Mutating a nanobody against human T cell receptor alpha variable 9-2

The nanobody covered a face of human T cell receptor alpha variable 9-2 made of beta strands and a neighbouring loop, where aromatic and aliphatic side chains lay among a few polar ones. Nothing here was measured: every structure and outcome came from computational prediction.

Target sequence: DSVTQMEGPVTLSEEAFLTINCTYTATGYPSLFWYVQYPGEGLQLLLKATKADDKGSNKGFEATYRKETTSFHLEKGSVQVSDSAVYFCALS

Starting nanobody, 114 residues: DVQLQESGGGLVQAGGSLRLSCAASGSISSMNLLGWWRQAPGKEREFVARIFPGGSAYLADSVKGRFTISIDSAENTLALQMNRLKPEDTAVYYCFAASDSVYWGQGTQVTVSS

Computed backbone of the complex, before any changes:
């Protein structure tokens, strides 16, 4: 099983809509995760979803477990400069 | 709870190589994400590399082509092979492992002399 994430560090301007793409390949029913590392901090769990069609949410971020497109794109509608960070998608 | 311990750091001449190892008290193959961070004197922690168990690796631009990240499931260790080392690579290197929680190691010092 694997995930494909399209980008590394993300620098943001305020009030932009943010989408970070993640797609996956799995033969089973993985749980899907987003982790974040802000400048000067350690990695932390941002959100997760455990089954198809579930939505994870935290700190204004959302991601929906889409089995049809095998995706878990991270979205936020009102970003802050403080959201500039490295984001990592993962499955289990 | 997973405990991580780095080893393999030391002093090395520029252009040289080191291999860092990170031992885990729990199964690293059950983690979602593993990787390495580093912190140079007076600087903030910097991402180095991450790897998914059974999956692909991703490395920071500053180390691409020089560093390789790998997992040894039999030894339950995460490794970072560092080649063509530069003085700028001088830092304390920390391994991490993530699942529902994130675990950090204690760090190992790498010093690259010019």
């Amino acid at each position: 099983d694997s995930v494909t994430q399209m980008e590394g560090p993300v620098t943001l301007s305020e009030e932009a809509f943010l989408t970070i793409n993640c797609t996956y390949t799995a033969t089973g029913y993985p749980s899907l995760f987003w982790y974040v590392q802000y400048p000067g901090e350690g990695l932390q769990l941002l959100l997760k979803a455990t089954k198809a069609d579930d939505k994870g949410s935290n700190k204004g971020f959302e991601a929906t477990y889409r089995k049809e497109t095998t995706s878990f794109h991270l979205e936020k509608g009102s970003v802050q400069v403080s959201d500039s960070a490295v984001y990592f998608c993962a499955l289990s | 709870d997973v405990q991580l311990q780095e080893s393999g750091g030391g002093l090395v001449q520029a252009g040289g190589s080191l291999r860092l190892s990170c031992a885990a008290s729990g199964s690293i193959s059950s983690m979602n994400l593993l990787g390495w961070w580093r912190q140079a004197p007076g600087k903030e922690r910097e991402f180095v590399a991450r790897i998914f168990p059974g999956g692909s690796a991703y490395l920071a631009d500053s180390v691409k082509g020089r560093f390789t990240i790998s997992i040894d499931s039999a030894e339950n260790t995460l490794a970072l092979q560092m080649n063509r080392l530069k003085p700028e690579d001088t830092a304390v290197y920390y391994c991490f492992a993530a699942s529902d929680s994130v675990y950090w190691g204690q760090g190992t010092q790498v010093t690259v002399s010019s």

Residues are numbered sequentially along each chain, not by an antibody scheme. In the starting model, the binder's CDR1 and CDR3 lay around target Phe33 and Tyr35, and CDR2 reached target Val3 and Ala90. All three loops were supported by framework residues, which met target Gln37, Leu43 and Phe88. Binder Asp100 formed a salt bridge with target Lys48. Each mutant was built on the current lead, initially this starting design, and compared with it.

Mutant 1. Binder Ser30 to Tyr, Asn32 to Pro and Phe52 to Ile together raised predicted affinity. In CDR1, Tyr30 grazed target Ser92, where the serine had made no steady contact. Pro32 lay against target Phe33 and Ser92 as the asparagine had, but gave up its hydrogen bond to Tyr35. In CDR2, the smaller Ile52 kept target Val3 and Ala90 and let go of Cys89. Binder Leu33 gained target Ala90, while binder Val102 left Tyr35. A stiffer CDR1 or a closer fit of CDR2 may have outweighed the lost hydrogen bond, though no mutation could be credited individually. All three were carried forward.

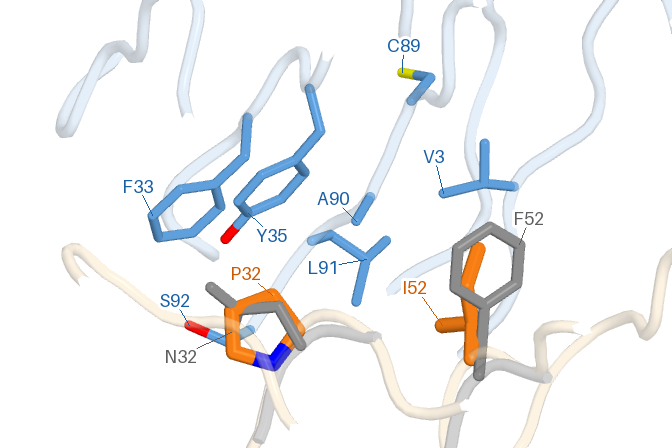
Binder Asn32 to Pro and Phe52 to Ile near target Val3, Phe33, Tyr35 and Ala90, with old side chains in gray, new ones in orange and target residues in blue. Only one of the repeated predictions is pictured each time, with dashes for its possible hydrogen bonds; the description keeps to bonds found in a majority of the models.

Mutant 2. With binder Leu33 to Pro, predicted affinity fell sharply. The CDR1 leucine had rested on target Tyr35, Phe88 and Ala90, and the mutant could not be placed reliably on the target. Proline has less reach, lacks a backbone NH and here followed another proline, so it may have both vacated a hydrophobic patch and distorted the loop. Leu33 was retained.

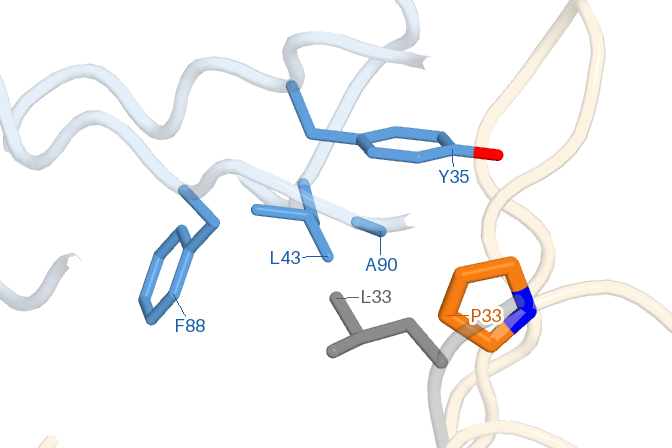
Binder Leu33 to Pro beside target Tyr35, Leu43, Phe88 and Ala90.

Mutant 3. Binder Tyr30 to His, Ser56 to Trp and Ser99 to Arg underperformed in silico. In the lead, Tyr30 had only brushed target Ser92, Ser56 in CDR2 had hydrogen-bonded to the backbone of target Val3, and the backbone of Ser99 in CDR3 had bonded to target Tyr35. The mutant's position was too uncertain to read new contacts. Trading a small hydroxyl side chain for an indole could have disturbed CDR2, but the other mutations were also possible causes. None was kept.

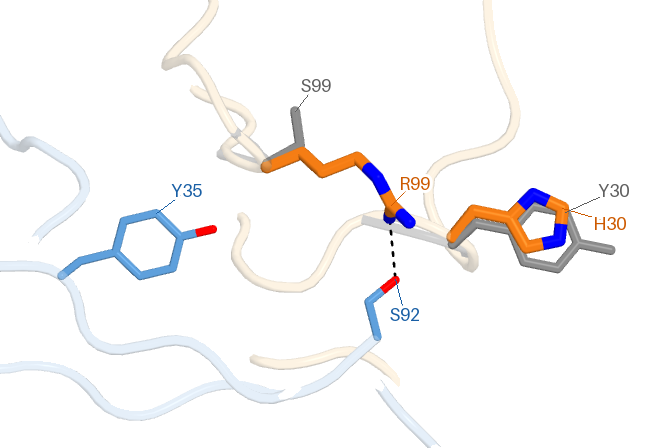
Binder Ser99 to Arg and Tyr30 to His with target Tyr35 and Ser92.

Mutant 4. The modelled interaction became much stronger with binder Gly55 to Ala and Phe96 to Leu. In CDR2, Ala55 rested against target Asp1, replacing the glycine's backbone hydrogen bond to that residue. At the base of CDR3, Leu96 contacted target Leu43 just as the phenylalanine had. The framework contacts also shifted: binder Trp37 went from packing against target Gln37 to hydrogen-bonding with it, the backbone of binder Arg45 bonded to the same glutamine, and binder Glu44 reached target Pro39. Binder Leu33 lost target Ala90. The smaller leucine plausibly let the framework settle against the target, although its effect was not separated from that of Ala55. This became the current lead.

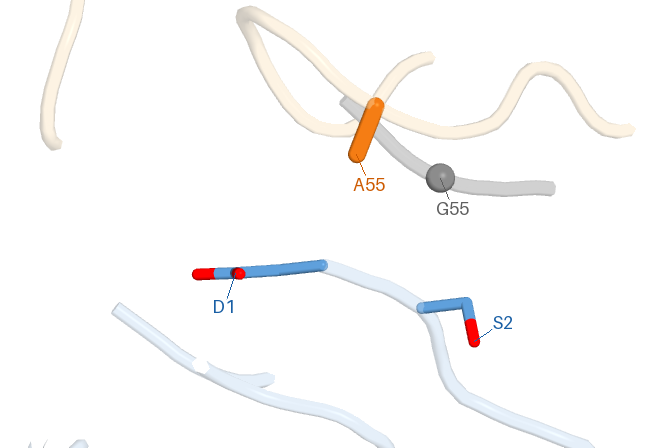
Binder Gly55 to Ala next to target Asp1 and Ser2.

Mutant 5. Binder Pro32 to Leu, Leu96 to Tyr and Ala98 to Phe came out far behind in the prediction. Pro32 had lain against target Phe33, Leu91 and Ser92, Leu96 against target Leu43, and Ala98 in CDR3 against target Tyr35. No dependable arrangement of the complex emerged. Each mutation enlarged a side chain already touching the target, which suggested crowding without showing where. The lead was unchanged.

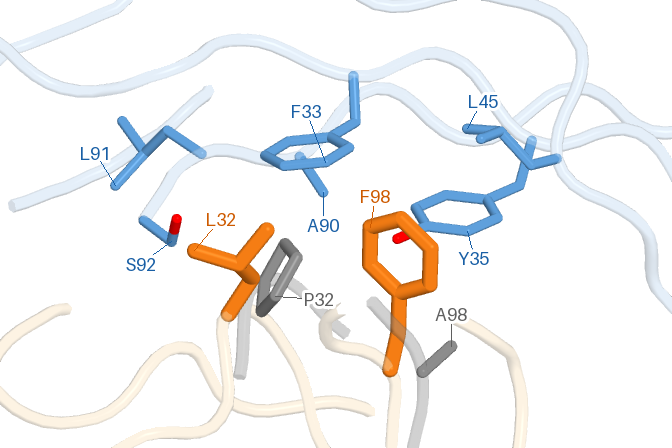
Binder Ala98 to Phe and Pro32 to Leu, overlaid on the lead's pose near target Phe33, Tyr35, Leu91 and Ser92.

Mutant 6. Predicted affinity was much lower after binder Leu33 to Tyr and Asp100 to Ala. Leu33 had sat between target Tyr35 and Leu43, and Asp100 in CDR3 had paired with target Lys48. The model found no convincing placement for the mutant. Tyrosine brought a large ring and a hydroxyl to a hydrophobic site, while alanine removed the charge needed for the salt bridge. Either could have been costly, and both were discarded.

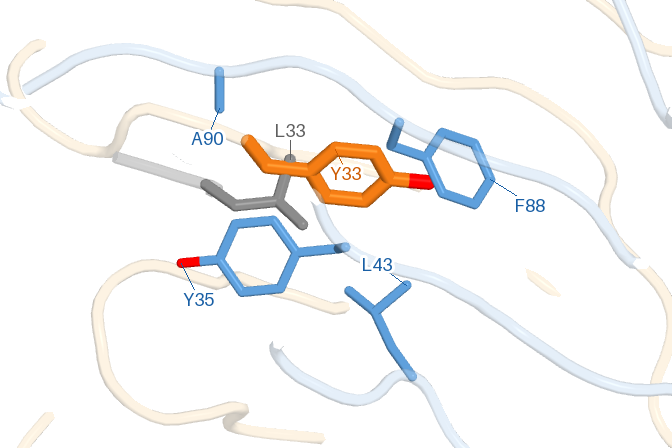
Binder Leu33 to Tyr among target Tyr35, Leu43, Phe88 and Ala90.

Mutant 7. Binder Pro32 to Met with Ser99 to Val underperformed by a wide margin in silico. The proline had fitted against target Phe33, Leu91 and Ser92, and the serine's backbone had bonded to target Tyr35. What replaced these contacts was unclear, because the docking was unreliable. Methionine may have loosened CDR1, or the beta-branched valine may have altered the CDR3 backbone. Neither was adopted.

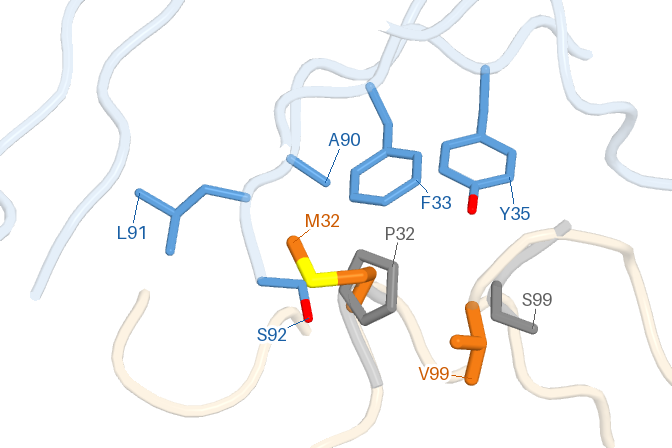
Binder Pro32 to Met and Ser99 to Val near target Phe33, Tyr35, Leu91 and Ser92.

Mutant 8. Binder Leu33 to Phe, Ser56 to Tyr and Ser99 to Asn made the modelled interaction much weaker. Locally, little looked amiss. Phe33 kept target Tyr35 and Leu43 and added Phe88, and Asn99 preserved the backbone bond to target Tyr35. Tyr56 skimmed target Ser2, where the serine had skimmed both Asp1 and Ser2. Further away, binder Arg45 lost its bond to target Gln37, binder Glu44 left target Pro39 and binder Val102 left target Leu43, although binder Trp37 regained packing on Gln37. Added bulk may have tilted the nanobody, gaining contact in one place at the expense of others. The lead stood.

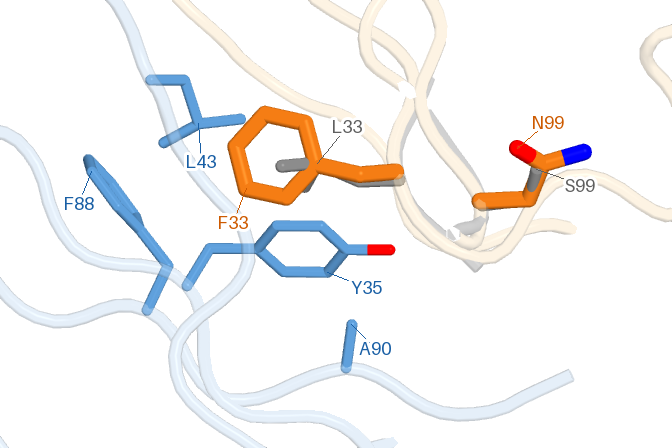
Binder Leu33 to Phe and Ser99 to Asn with target Tyr35, Leu43, Phe88 and Ala90.

Mutant 9. Binder Pro53 to Gly came out ahead in the prediction. The CDR2 proline had made no lasting contact, whereas the glycine formed a backbone-to-backbone hydrogen bond with target Leu91. Glycine supplies the NH that proline lacks and allows more backbone conformations, either of which could have enabled the bond. Binder Leu33 and Ile52 both picked up target Ala90. Binder Arg50 exchanged hydrogen bonds to target Gln5 and the Cys89 backbone for a salt bridge with target Glu7. As the only mutation, Gly53 accounted for the gain, and it entered the current lead.

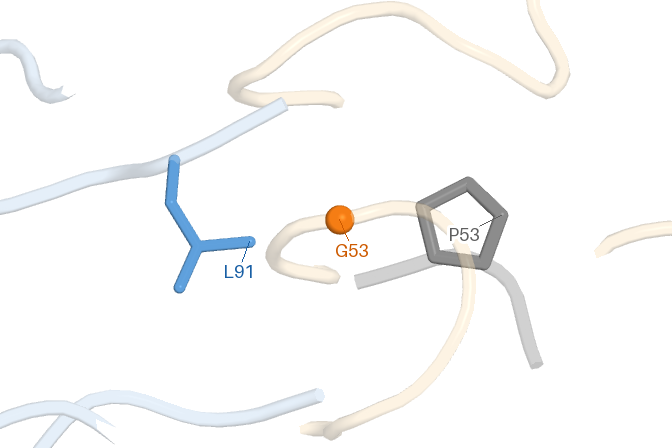
Binder Pro53 to Gly beside target Leu91, with the earlier binder superposed on the new pose.

Mutant 10. Predicted affinity dropped steeply with binder Leu33 to Ile and Ala98 to Tyr. Leu33 had contacted target Tyr35, Leu43 and Ala90, and Ala98 had also rested on Tyr35. The mutant had no trustworthy pose. Isoleucine changed only the branching of a side chain, whereas tyrosine put a whole ring where a methyl group had fitted. That made position 98 the likelier culprit, though the pairing could not establish it. Both mutations were dropped.

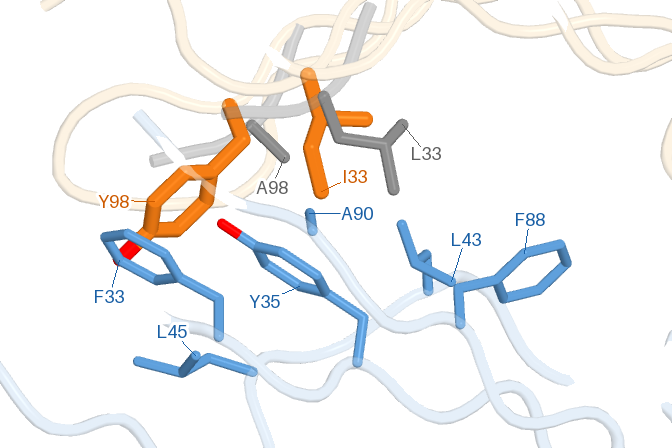
Binder Leu33 to Ile and Ala98 to Tyr, overlaid on the lead's pose near target Tyr35, Leu43, Phe88 and Ala90.

Mutant 11. Binder Tyr58 to Asn, Ser99 to Met and Val102 to Ile left predicted affinity about the same. In CDR2, Tyr58 had packed against target Val3 and bonded to its backbone; Asn58 bonded to target Glu7 instead. In CDR3, Met99 kept the backbone bond to target Tyr35 and added Phe33, while Ile102 added target Gln44 to Tyr35 and Leu43. Binder Tyr30 gained a backbone bond to target Ser92, and binder Pro32 reached target Ala90 and Leu91. However, binder Leu33 and Ile52 lost Ala90, and the salt bridge between binder Arg50 and target Glu7 disappeared. Gains and losses apparently cancelled, and the lead was kept.

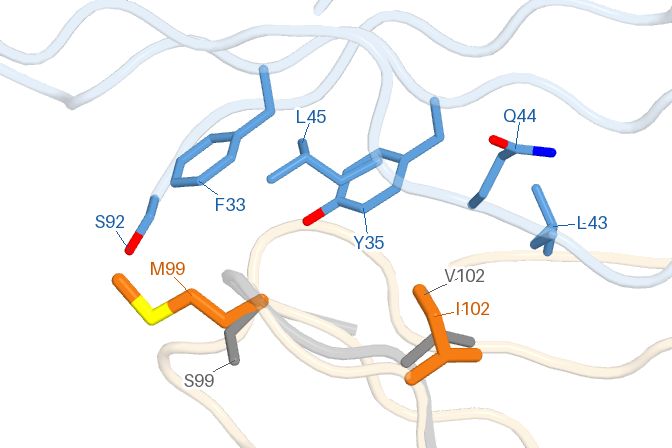
Binder Val102 to Ile and Ser99 to Met with target Phe33, Tyr35, Leu43 and Gln44.

Mutant 12. Binder Ala98 to Phe, on its own, fell far behind the lead in the prediction. The alanine had sat against target Tyr35, and with phenylalanine the model could no longer position the nanobody with confidence. There was probably too little room for a ring. Such crowding could also have been enough to explain mutants 5 and 10, so those said little about their other mutations. Ala98 stayed.

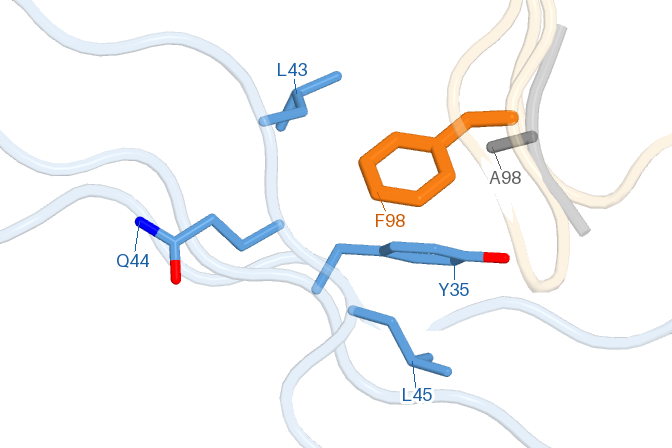
Binder Ala98 to Phe near target Tyr35, Leu43, Gln44 and Leu45.

Mutant 13. Binder Tyr30 to Ser, Ala55 to Gly and Leu96 to Phe, all returns to starting residues, greatly lowered predicted affinity. Ser30 grazed target Ser92 as the tyrosine had, Gly55 lost a light touch on target Asp1, and Phe96 still met target Leu43. Binder Trp37 reverted from hydrogen-bonding with target Gln37 to packing against it, and lost target Phe88. Binder Glu44 left target Pro39. This partly mirrored mutant 4 and supported the idea that Leu96, Ala55 or both helped seat the framework. The reversions were not kept.

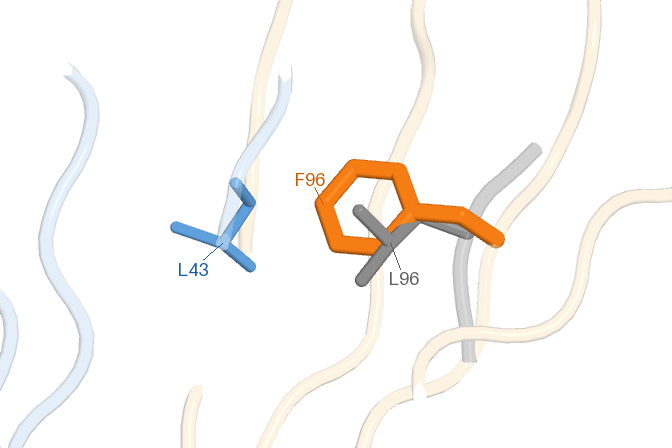
Binder Leu96 to Phe against target Leu43.

Mutant 14. The modelled interaction weakened with binder Leu33 to Ile, Arg50 to His and Ser99 to Tyr. Ile33 held target Tyr35 and Ala90 but not Leu43. In CDR2, His50 stayed on target Phe88 but, being shorter and mostly uncharged, made no salt bridge with Glu7. Tyr99 kept the backbone bond to target Tyr35 and added Phe33. Binder Trp37 again traded its hydrogen bond to target Gln37 for packing, and binder Ile52 lost target Leu91. The new aromatic contact seemingly did not offset these losses, and the lead remained in place.

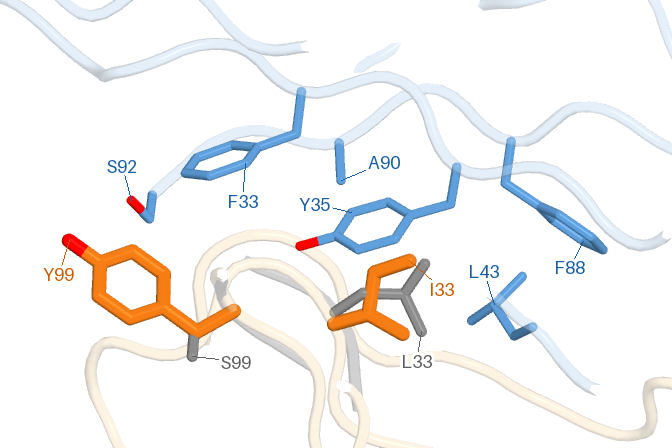
Binder Leu33 to Ile and Ser99 to Tyr with target Phe33, Tyr35, Leu43 and Ala90.

Mutant 15. Binder Gly54 to Ser and Ala57 to Thr performed on a par with the lead in silico. Neither CDR2 position touched the target steadily before or after, so the added hydroxyls probably faced solvent. Binder Trp104 gained contact with target Leu43, to no evident benefit. The mutations were not carried forward.

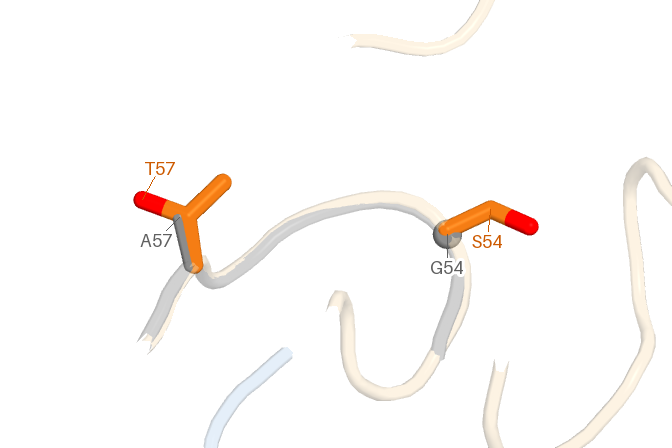
Binder Gly54 to Ser and Ala57 to Thr, with no target residue close enough to draw.

Mutant 16. After binder Ser101 to Asp, predicted affinity was essentially unchanged. Neither side chain made a steady target contact from this CDR3 position. Unlike the neighbouring binder Asp100, the new carboxylate found no partner, and the lead kept its serine.

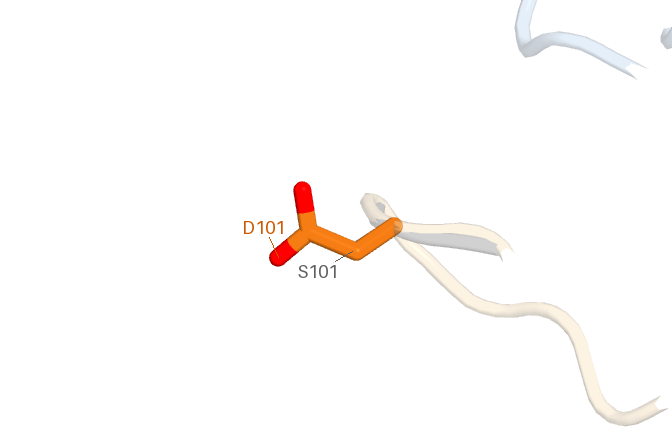
Binder Ser101 to Asp, with no target residue near enough to be shown.

The best design overall was mutant 9, which carried Ser30 to Tyr, Asn32 to Pro, Phe52 to Ile, Pro53 to Gly, Gly55 to Ala and Phe96 to Leu. Its interface was modelled with confidence, and it far outperformed the starting nanobody in silico.

Final sequence: DVQLQESGGGLVQAGGSLRLSCAASGSISYMPLLGWWRQAPGKEREFVARIIGGASAYLADSVKGRFTISIDSAENTLALQMNRLKPEDTAVYYCLAASDSVYWGQGTQVTVSS

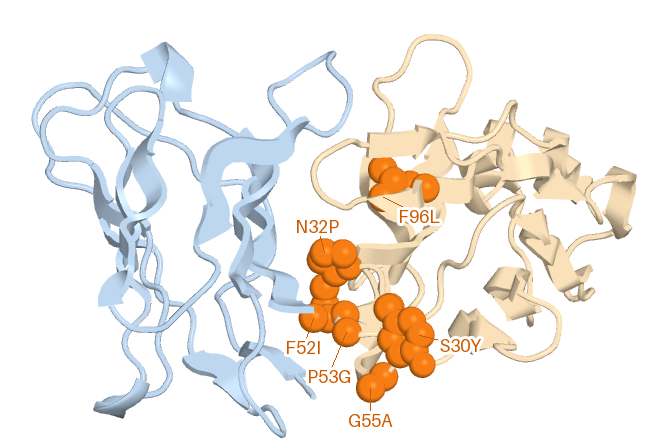
The whole final complex, with the target in pale blue, the binder in pale orange and side chains that differ from the start as orange spheres.

The predictions favored compact hydrophobic side chains over the target's Tyr35, Leu43, Phe88 and Ala90. The clearest cases were binder Leu33 and Ala98, where proline and phenylalanine, respectively, were each very damaging alone. Every mutant that replaced Leu33 or put a ring at 98 came out behind. Binder Pro32 against target Phe33, Ile52 against target Val3 and Ala90, Ala55 near target Asp1 and Leu96 against target Leu43 were also favored, though only as parts of combinations.

Around this core, the predictions favored glycine at binder position 53 for a backbone bond to target Leu91, and a framework seated so that binder Trp37 and Arg45 could bond to target Gln37. The best model also paired binder Arg50 with target Glu7 and binder Asp100 with target Lys48, although neither salt bridge was tested alone. Binder position 99 bonded to target Tyr35 through its backbone with several different side chains, and positions 54, 57 and 101 tolerated the small polar residues tried. On this computed evidence, the things to avoid were proline at binder positions 33 and 53, aromatic bulk at 98 and probably at 33 and 96, and extra local contacts gained at the cost of the framework's fit.